User: The target is Phage Mu protein F like protein: MVKQNKAYWKKRIKQEQKYMERATNIPQLKAYYQQAVDEIQEKIDAEYTRLDKLGFNAKDVKNVDIRRYEQEAKEAVAQADRIRKELGRNARRSDFTDEVNDRLTIYNATMRINRLEYLKSRSALSLVKAGVKVIGKMTAQLFSKYVNEFKRQAGILGRTFQHMGADRIIKHVLAQTDGATFSERVWKNTDELKARLDVLLTNNQIQGNNPDVIARRLRDLVSDQFANQAQYVTERLARTESTRLIGEAQKESYKKYGIKFVKWIAESSACDFCENIAHGGKDGEGVYKLDKVPAYPQHPNCMCSLAAYEE

The starting minibinder is: GFFRNFFEHFEEVKKILRELADELVVLVIKFLVFMYKGEFNDETTKIIEEIFEVLEEIEDILRFI

Structure prediction before any mutation:
Amino acid sequence: MVKQNKAYWKKRIKQEQKYMERATNIPQLKAYYQQAVDEIQEKIDAEYTRLDKLGFNAKDVKNVDIRRYEQEAKEAVAQADRIRKELGRNARRSDFTDEVNDRLTIYNATMRINRLEYLKSRSALSLVKAGVKVIGKMTAQLFSKYVNEFKRQAGILGRTFQHMGADRIIKHVLAQTDGATFSERVWKNTDELKARLDVLLTNNQIQGNNPDVIARRLRDLVSDQFANQAQYVTERLARTESTRLIGEAQKESYKKYGIKFVKWIAESSACDFCENIAHGGKDGEGVYKLDKVPAYPQHPNCMCSLAAYEE
Amino acid sequence: GFFRNFFEHFEEVKKILRELADELVVLVIKFLVFMYKGEFNDETTKIIEEIFEVLEEIEDILRFI
């Protein structure tokens, strides 16, 4: 290993910062969420086109308390079931008195609410589909980042690369951080995105007679606000897990090659906490014993890294 | 009622896809290790077959959603 003087560290730090900025991205994930956004926009168009043809208007679509919605649906089904049992056929509107037809107005309102629930449900399936693709791509990418970093460290240290077995790579890729694997976090992100989309679809029902205006507004919000949210939560997860696996490969390399000390290299725009770690330790140079170095990533989106330090 | 069945079906589909995706993660990593080592034997073939079976189940479900 070359002499680690001041010039060495000036160059190494810059190289590590640039490497981590590149190595922690999984740009292919953007396409999966764009596909989901496109599908959601098509489903919005299809649903509101159907509403327009049926003469339905936006003033009849409201955010209804789920408990009252369930009660009204149960009552409507119970009335239809009683008629079916008594008459041996499906209930029709002509089977009801004026009083019961007034109750069926509530049932029709429930059906309009359930068309919104249908759109929410169909849209959520697009997010589930994206989640499956994200997990597949992240698996391959996290594997590659771990192995490539192990190779990179062997090269930096002038050592012979040795391949790890599948069980050890699986252990690192599927390691829990704060109680969840990366796959579980994709599903948590999917649930969060579903909840945000549900609120978007519900709260942007403009009272009026023009379904086309509602559809246009929903499409704009999906293409701008929702798509940006989906991209952000996915990029955050990819960067955080990439940094974690690169860090695991670094630590495994240092253990394998008998490295006693490491230097913490903060990313170029590190938070104050990570910057303080980089100026702590031995002589304020960010140098720590391998078994005493702070864990990383320290937070979501962290791109800090380690380097072998020799006295 | 028919509204409940629809929502229960969605939650069941989501649960199944999560389980299949988790299985796929393990299989894909095992396969990638064999590819990276350059080992193509009976065990590699078995893992490929399992991956295709899981992917086929996933594709069957995705076709309906």

Expert: Every structure and effect discussed here is computed, and none rests on a binding measurement.

User: What happens on changing the binder's lysine 14 to tyrosine and aspartate 22 to glutamine?

Expert: A predicted loss. In the binder's second helix, Lys14 forms a salt bridge with the target's Asp191, and Asp22 hydrogen-bonds to Ser183. Tyr14 reaches Trp187 but offers Asp191 only an uncharged hydrogen bond, while Gln22 hardly meets Ser183. Either weakened pairing could be responsible, and the starting design remains the reference.

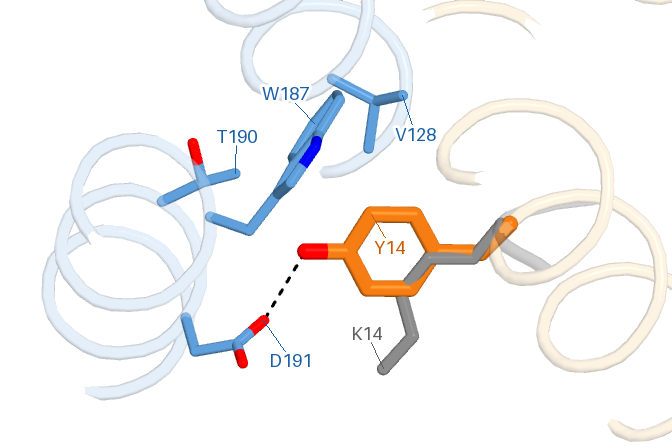
Lysine 14 to tyrosine near Trp187 and Asp191, with the old side chain gray, the new one orange and target residues blue. These views use one predicted model apiece and draw its polar contacts as dashes; the text goes by what most predictions agree on, which may be fewer bonds.

User: How about leucine 17 to glutamate, valine 33 to isoleucine and tyrosine 36 to valine?

Expert: The predicted loss is large, with no reliable placement of the binder. Leu17 ordinarily lies against the target's Val128 and Val132, an unwelcoming spot for a charge. Val33 meets Phe143 and Ala166, and Tyr36 spans Val147, Lys151, Phe161 and His163, probably beyond valine's reach. The mutations' separate effects are unknown.

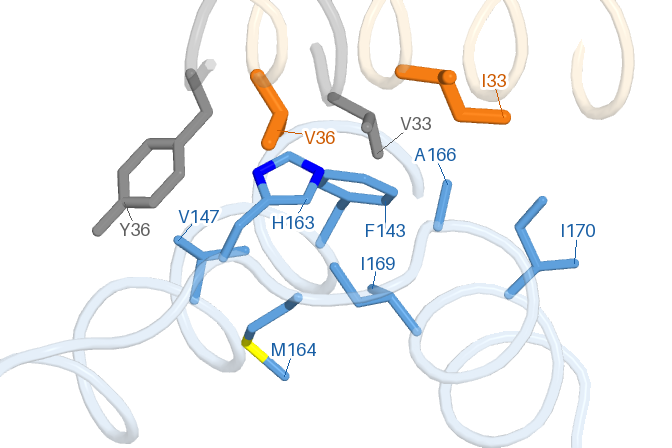
Tyrosine 36 to valine and valine 33 to isoleucine, near the target's Phe143, Val147 and Ala166.

User: And phenylalanine 6 to tyrosine with lysine 30 to methionine?

Expert: Another large predicted loss, again without a dependable pose. Phe6, in the first helix, has no regular target contact, while Lys30 rests on the target's Ile170. Methionine could plausibly pack there too, so the contacts leave this unexplained.

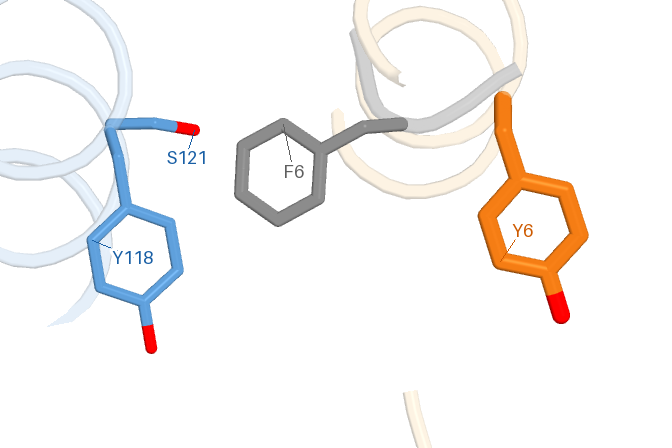
Phenylalanine 6 to tyrosine, overlaid on the earlier pose near the target's Tyr118 and Ser121.

User: What about arginine 4 to glutamine, leucine 32 to isoleucine and isoleucine 65 to proline?

Expert: These bring a large predicted loss and no trustworthy pose. Arg4 has no stable target partner, but Leu32 fits against the target's Ala140 and Phe143, where earlier branching might not suit. Proline could also disturb the binder's tail, where Ile65 touches Leu125 and hydrogen-bonds through its backbone to Arg122.

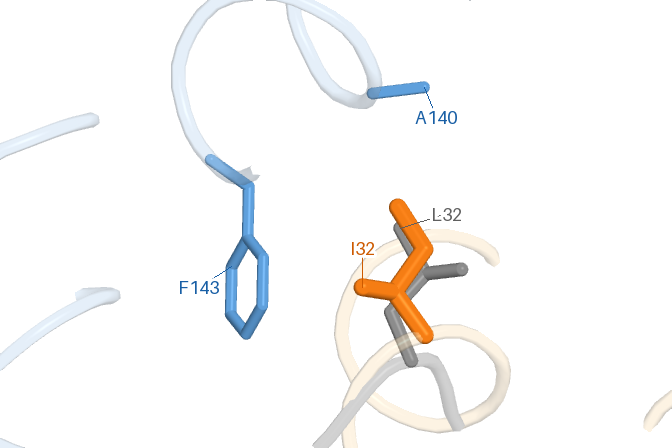
Leucine 32 to isoleucine beside the target's Ala140 and Phe143.

User: Suppose phenylalanine 6 to tyrosine is paired with lysine 37 to asparagine?

Expert: That gives a predicted gain, and both mutations enter the reference. Tyr6 still has no lasting contact, and Asn37 touches the target's His163 as lysine does, so the reason is unclear. Tyr6 being tolerated here casts suspicion on Met30 in the earlier pairing.

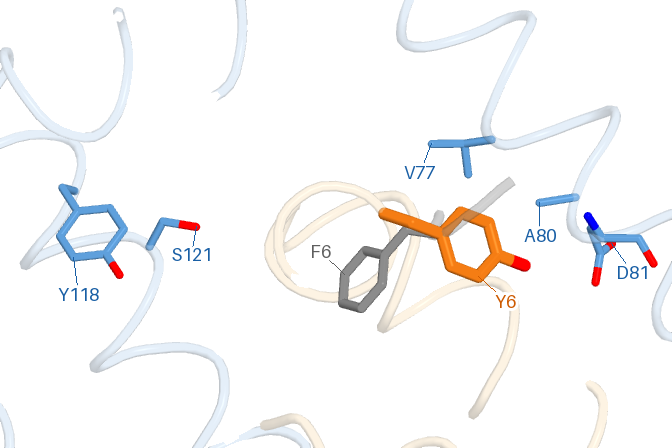
Phenylalanine 6 to tyrosine near the target's Asp81, Tyr118 and Ser121.

User: What do isoleucine 16 to valine and asparagine 37 to serine do?

Expert: The prediction is essentially unchanged, so the reference stays. Val16 only grazes the target's Asp81, where Ile16 has no steady contact, and the shorter Ser37 nearly leaves His163. The binder's Tyr36 trades Phe161 and its Lys151 hydrogen bond for Phe143, suggesting some flexibility at this end.

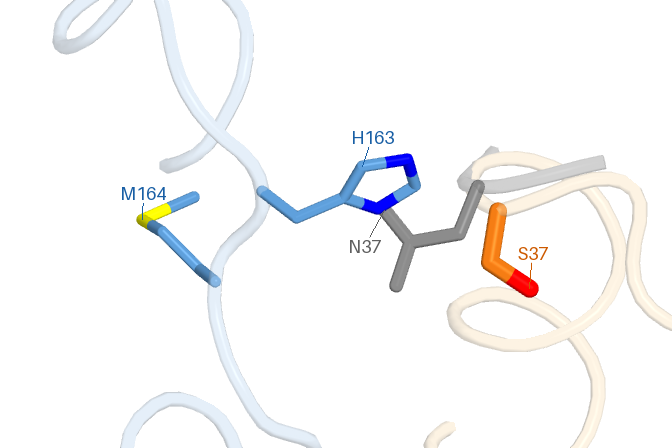
Asparagine 37 to serine beside the target's His163 and Met164.

User: And glutamate 12 to histidine, valine 33 to threonine and isoleucine 65 to methionine?

Expert: No real predicted change, and none is kept. Position 12 stays out of contact. Thr33 holds the target's Ala166 but releases Phe143, while Met65 keeps Leu125 and trades Lys129 for a backbone hydrogen bond to Arg122. As the pose shifts, the binder's Val26 reaches Ile170 and its Val13 and Leu17 lose packing, perhaps balancing out.

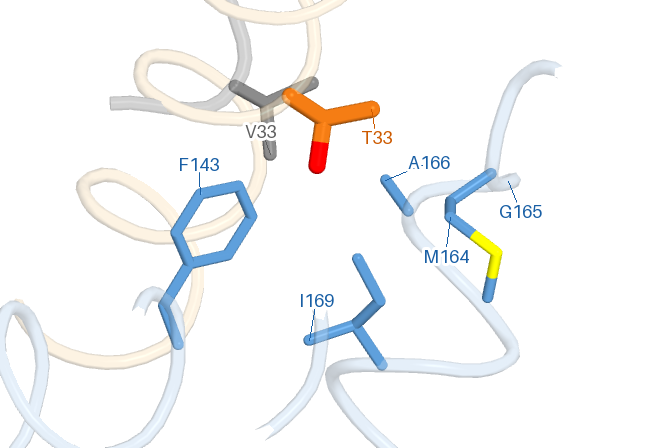
Valine 33 to threonine near the target's Phe143 and Ala166.

User: How do isoleucine 29 to methionine and isoleucine 65 to tryptophan fare?

Expert: They produce a predicted loss. Ile29 nestles among the target's Thr139, Ile169, Ile170 and Val173, and methionine swaps Ile169 for Phe143. Trp65 makes the same trade as Met65. The binder moves, losing contacts with Val132, Ile135 and Ser183, which its Arg18's new bonds to Trp187 and Asp191 apparently cannot offset.

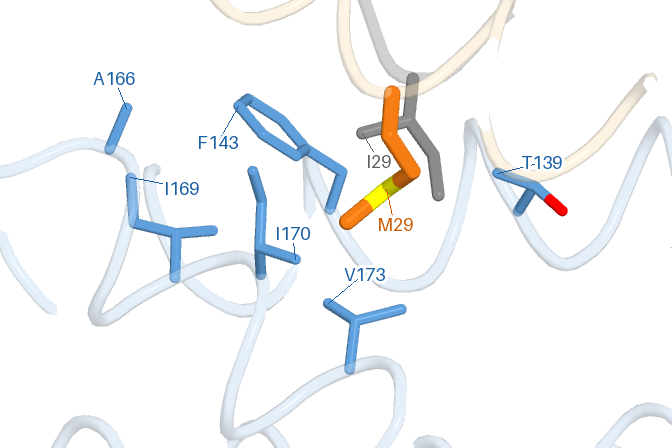
Isoleucine 29 to methionine among the target's Thr139, Phe143, Ile169, Ile170 and Val173.

User: What of isoleucine 16 to threonine, tyrosine 36 to serine and isoleucine 65 to methionine?

Expert: The result is a large predicted loss. Ser36 merely brushes the target's Phe143, giving up tyrosine's contacts with Val147, Lys151 and Phe161, and the pose shifts. Thr16 makes no steady contact, and Met65 behaves as in the earlier neutral design, so the missing ring is the likeliest cause.

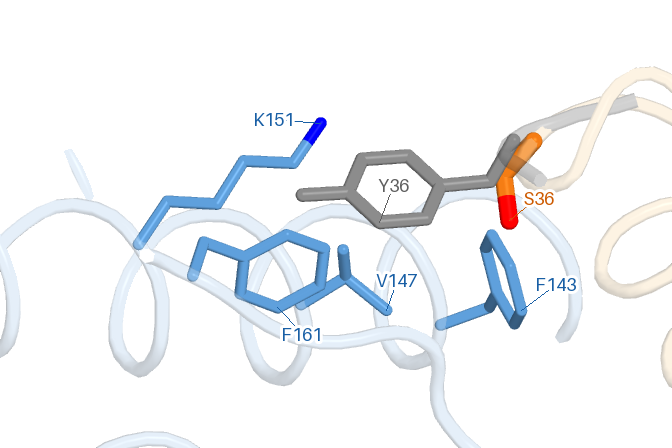
Tyrosine 36 to serine near the target's Phe143, Val147, Lys151 and Phe161.

User: And glutamate 57 to arginine with isoleucine 65 to leucine?

Expert: This comes out as a predicted loss. Position 57, in the third helix, has no steady target contact either way. Leu65 keeps the target's Leu125 and exchanges Lys129 for a backbone bond to Arg122. The shifted binder loses packing at Val13 and Leu17, but so does the neutral design containing Met65, leaving the cause uncertain.

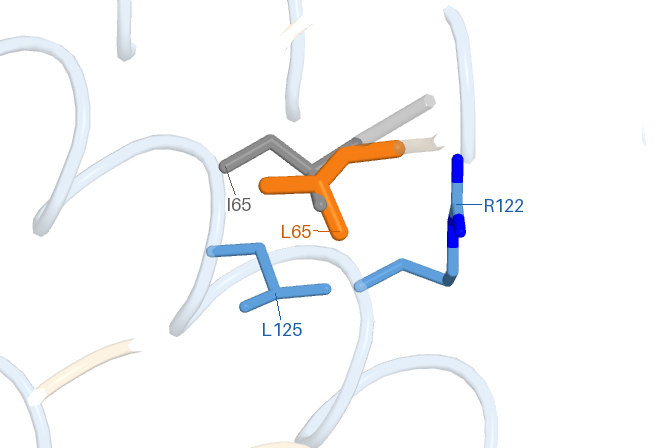
Isoleucine 65 to leucine beside the target's Arg122 and Leu125.

User: What follows from arginine 4 to glutamate, phenylalanine 10 to tyrosine and valine 28 to leucine?

Expert: A predicted gain, and all three join the reference. Tyr10 retains phenylalanine's packing on the target's Ala124, Val128 and Lys194, adds Thr190 and hydrogen-bonds to Asp191. Leu28 meets Thr139 as valine does, and position 4 remains unengaged. A hydroxyl added without sacrificing the ring is a plausible explanation, though no design isolates it.

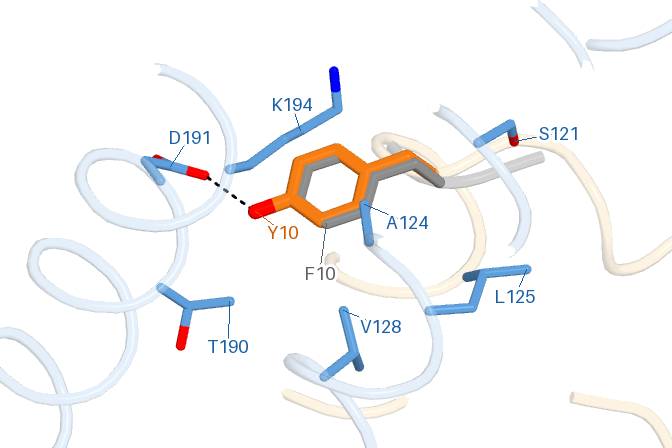
Phenylalanine 10 to tyrosine among the target's Ala124, Val128, Thr190, Asp191 and Lys194.

User: How about valine 13 to glutamate and glutamate 19 to aspartate?

Expert: Together they cause a large predicted loss. Glu13 abandons valine's nonpolar contact with the target's Leu125. The shorter Asp19 loses a salt bridge to Lys85, although it also escapes the like-charged Asp81. Both lost attractions may contribute as the binder shifts.

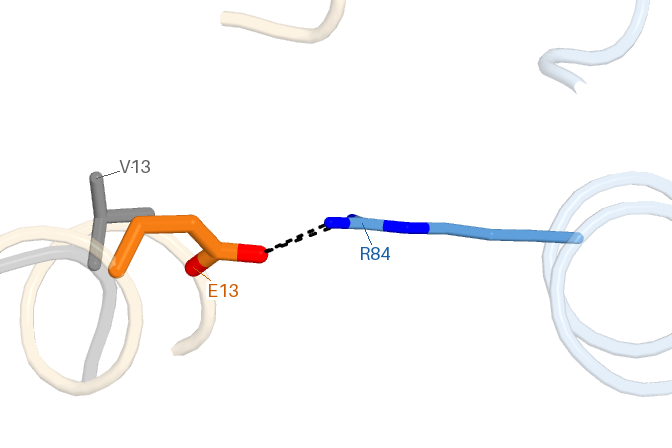
Valine 13 to glutamate, with the target's Arg84 drawn.

User: And tyrosine 10 to aspartate with isoleucine 29 to valine?

Expert: Here too the predicted loss is large. Asp10 replaces all of tyrosine's contacts with a hydrogen bond to the target's Ser121. Val29 keeps Ile170 and Val173 but loses Thr139 and Ile169. The pose changes, probably because smaller side chains leave these patches underfilled.

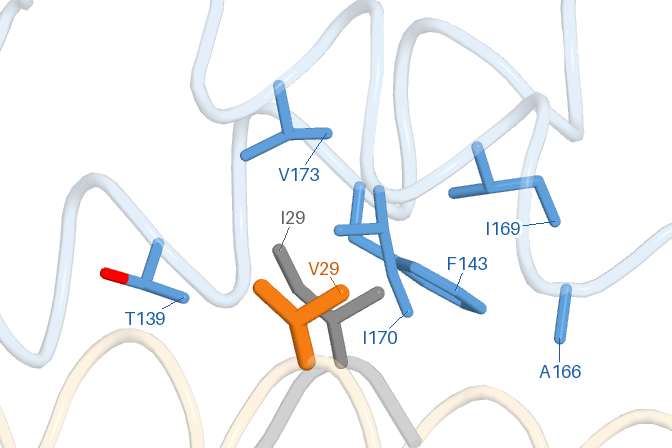
Isoleucine 29 to valine near the target's Thr139, Ile169, Ile170 and Val173.

User: What about leucine 17 to aspartate and leucine 32 to glutamine?

Expert: The pair yields a large predicted loss. In a shifted pose, Asp17 leaves the target's Val128 and Val132 for Trp187. Gln32 still touches Ala140 and Phe143, but now sets a polar amide against them. Both surfaces probably prefer leucine's hydrocarbon.

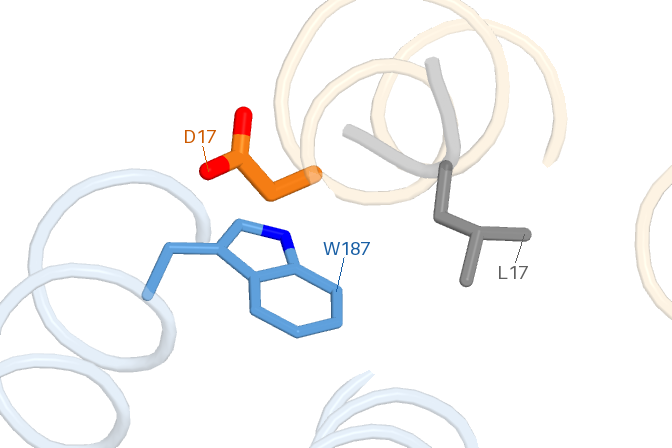
Leucine 17 to aspartate beside the target's Trp187.

User: And valine 25 to isoleucine with valine 33 to threonine?

Expert: There is a predicted gain, making this the new reference. In the outgoing reference, Val25 packs only against the target's Leu174, whereas isoleucine's extra carbon lets it reach Ile135 and Phe182 too. Thr33 again keeps Ala166 and releases Phe143. Fuller nonpolar packing at position 25 seems the likelier source, though it is never tested alone.

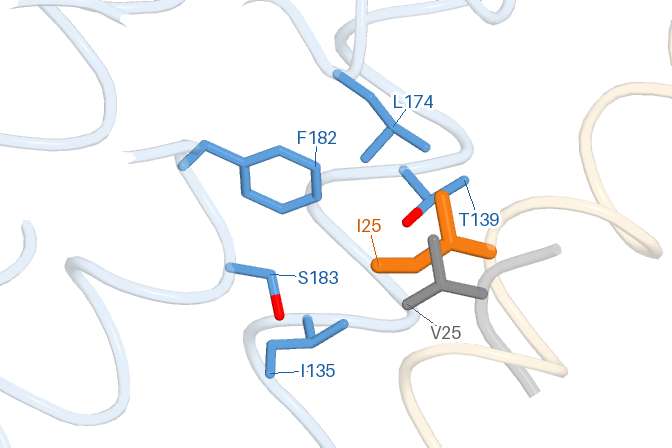
Valine 25 to isoleucine among the target's Ile135, Leu174 and Phe182.

User: What happens with phenylalanine 2 to alanine, valine 26 to tyrosine and isoleucine 29 to glutamine?

Expert: A large predicted loss, with no credible pose. Alanine removes the ring that lies on the target's Phe96 and Leu104. Tyrosine adds bulk where Val26 skims Ile170 and Leu174, and glutamine brings polarity into Ile29's largely nonpolar pocket. Any of them could matter.

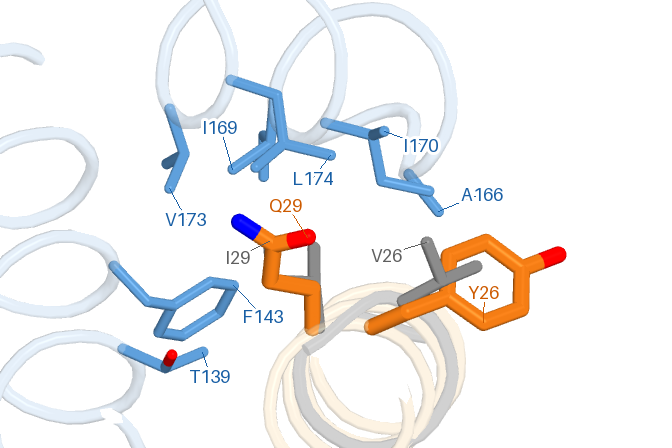
Isoleucine 29 to glutamine and valine 26 to tyrosine, overlaid on the earlier pose near the target's Ile169, Ile170, Val173 and Leu174.

User: Which design is best overall?

Expert: The one carrying Glu4, Tyr6, Tyr10, Ile25, Leu28, Thr33 and Asn37, a large predicted gain over the start with a confidently modelled interface: GFFENYFEHYEEVKKILRELADELIVLLIKFLTFMYNGEFNDETTKIIEEIFEVLEEIEDILRFI

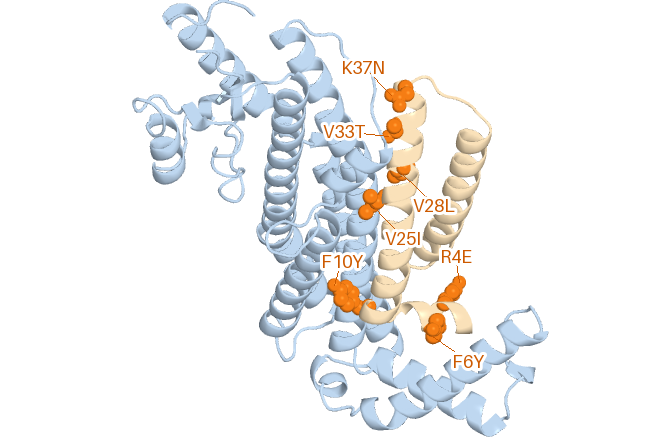
The final complex, with the target pale blue, the binder pale orange and side chains differing from the start as orange spheres.

User: What does this target want from a binder?

Expert: The predictions favor a long helix with a well-fitted nonpolar face. That means the binder's Val13 on the target's Leu125, Leu17 on Val128 and Val132, Ile25 on Ile135, Leu174 and Phe182, Ile29 among Thr139, Ile169, Ile170 and Val173, and Leu32 on Ala140 and Phe143. Tyrosines suit both ends, with binder Tyr10 bonding to the target's Asp191 and Tyr36 covering Phe143, Val147 and Phe161. Alongside, they favor keeping binder Lys14 paired with Asp191 and Asp22 with Ser183, while small polar residues are tolerated at 33 and 37.

They disfavor charge at binder positions 13 and 17, polar groups at 29 and 32, and smaller side chains at 10, 29 and 36. Since every design combines mutations, these preferences for individual positions remain inferences.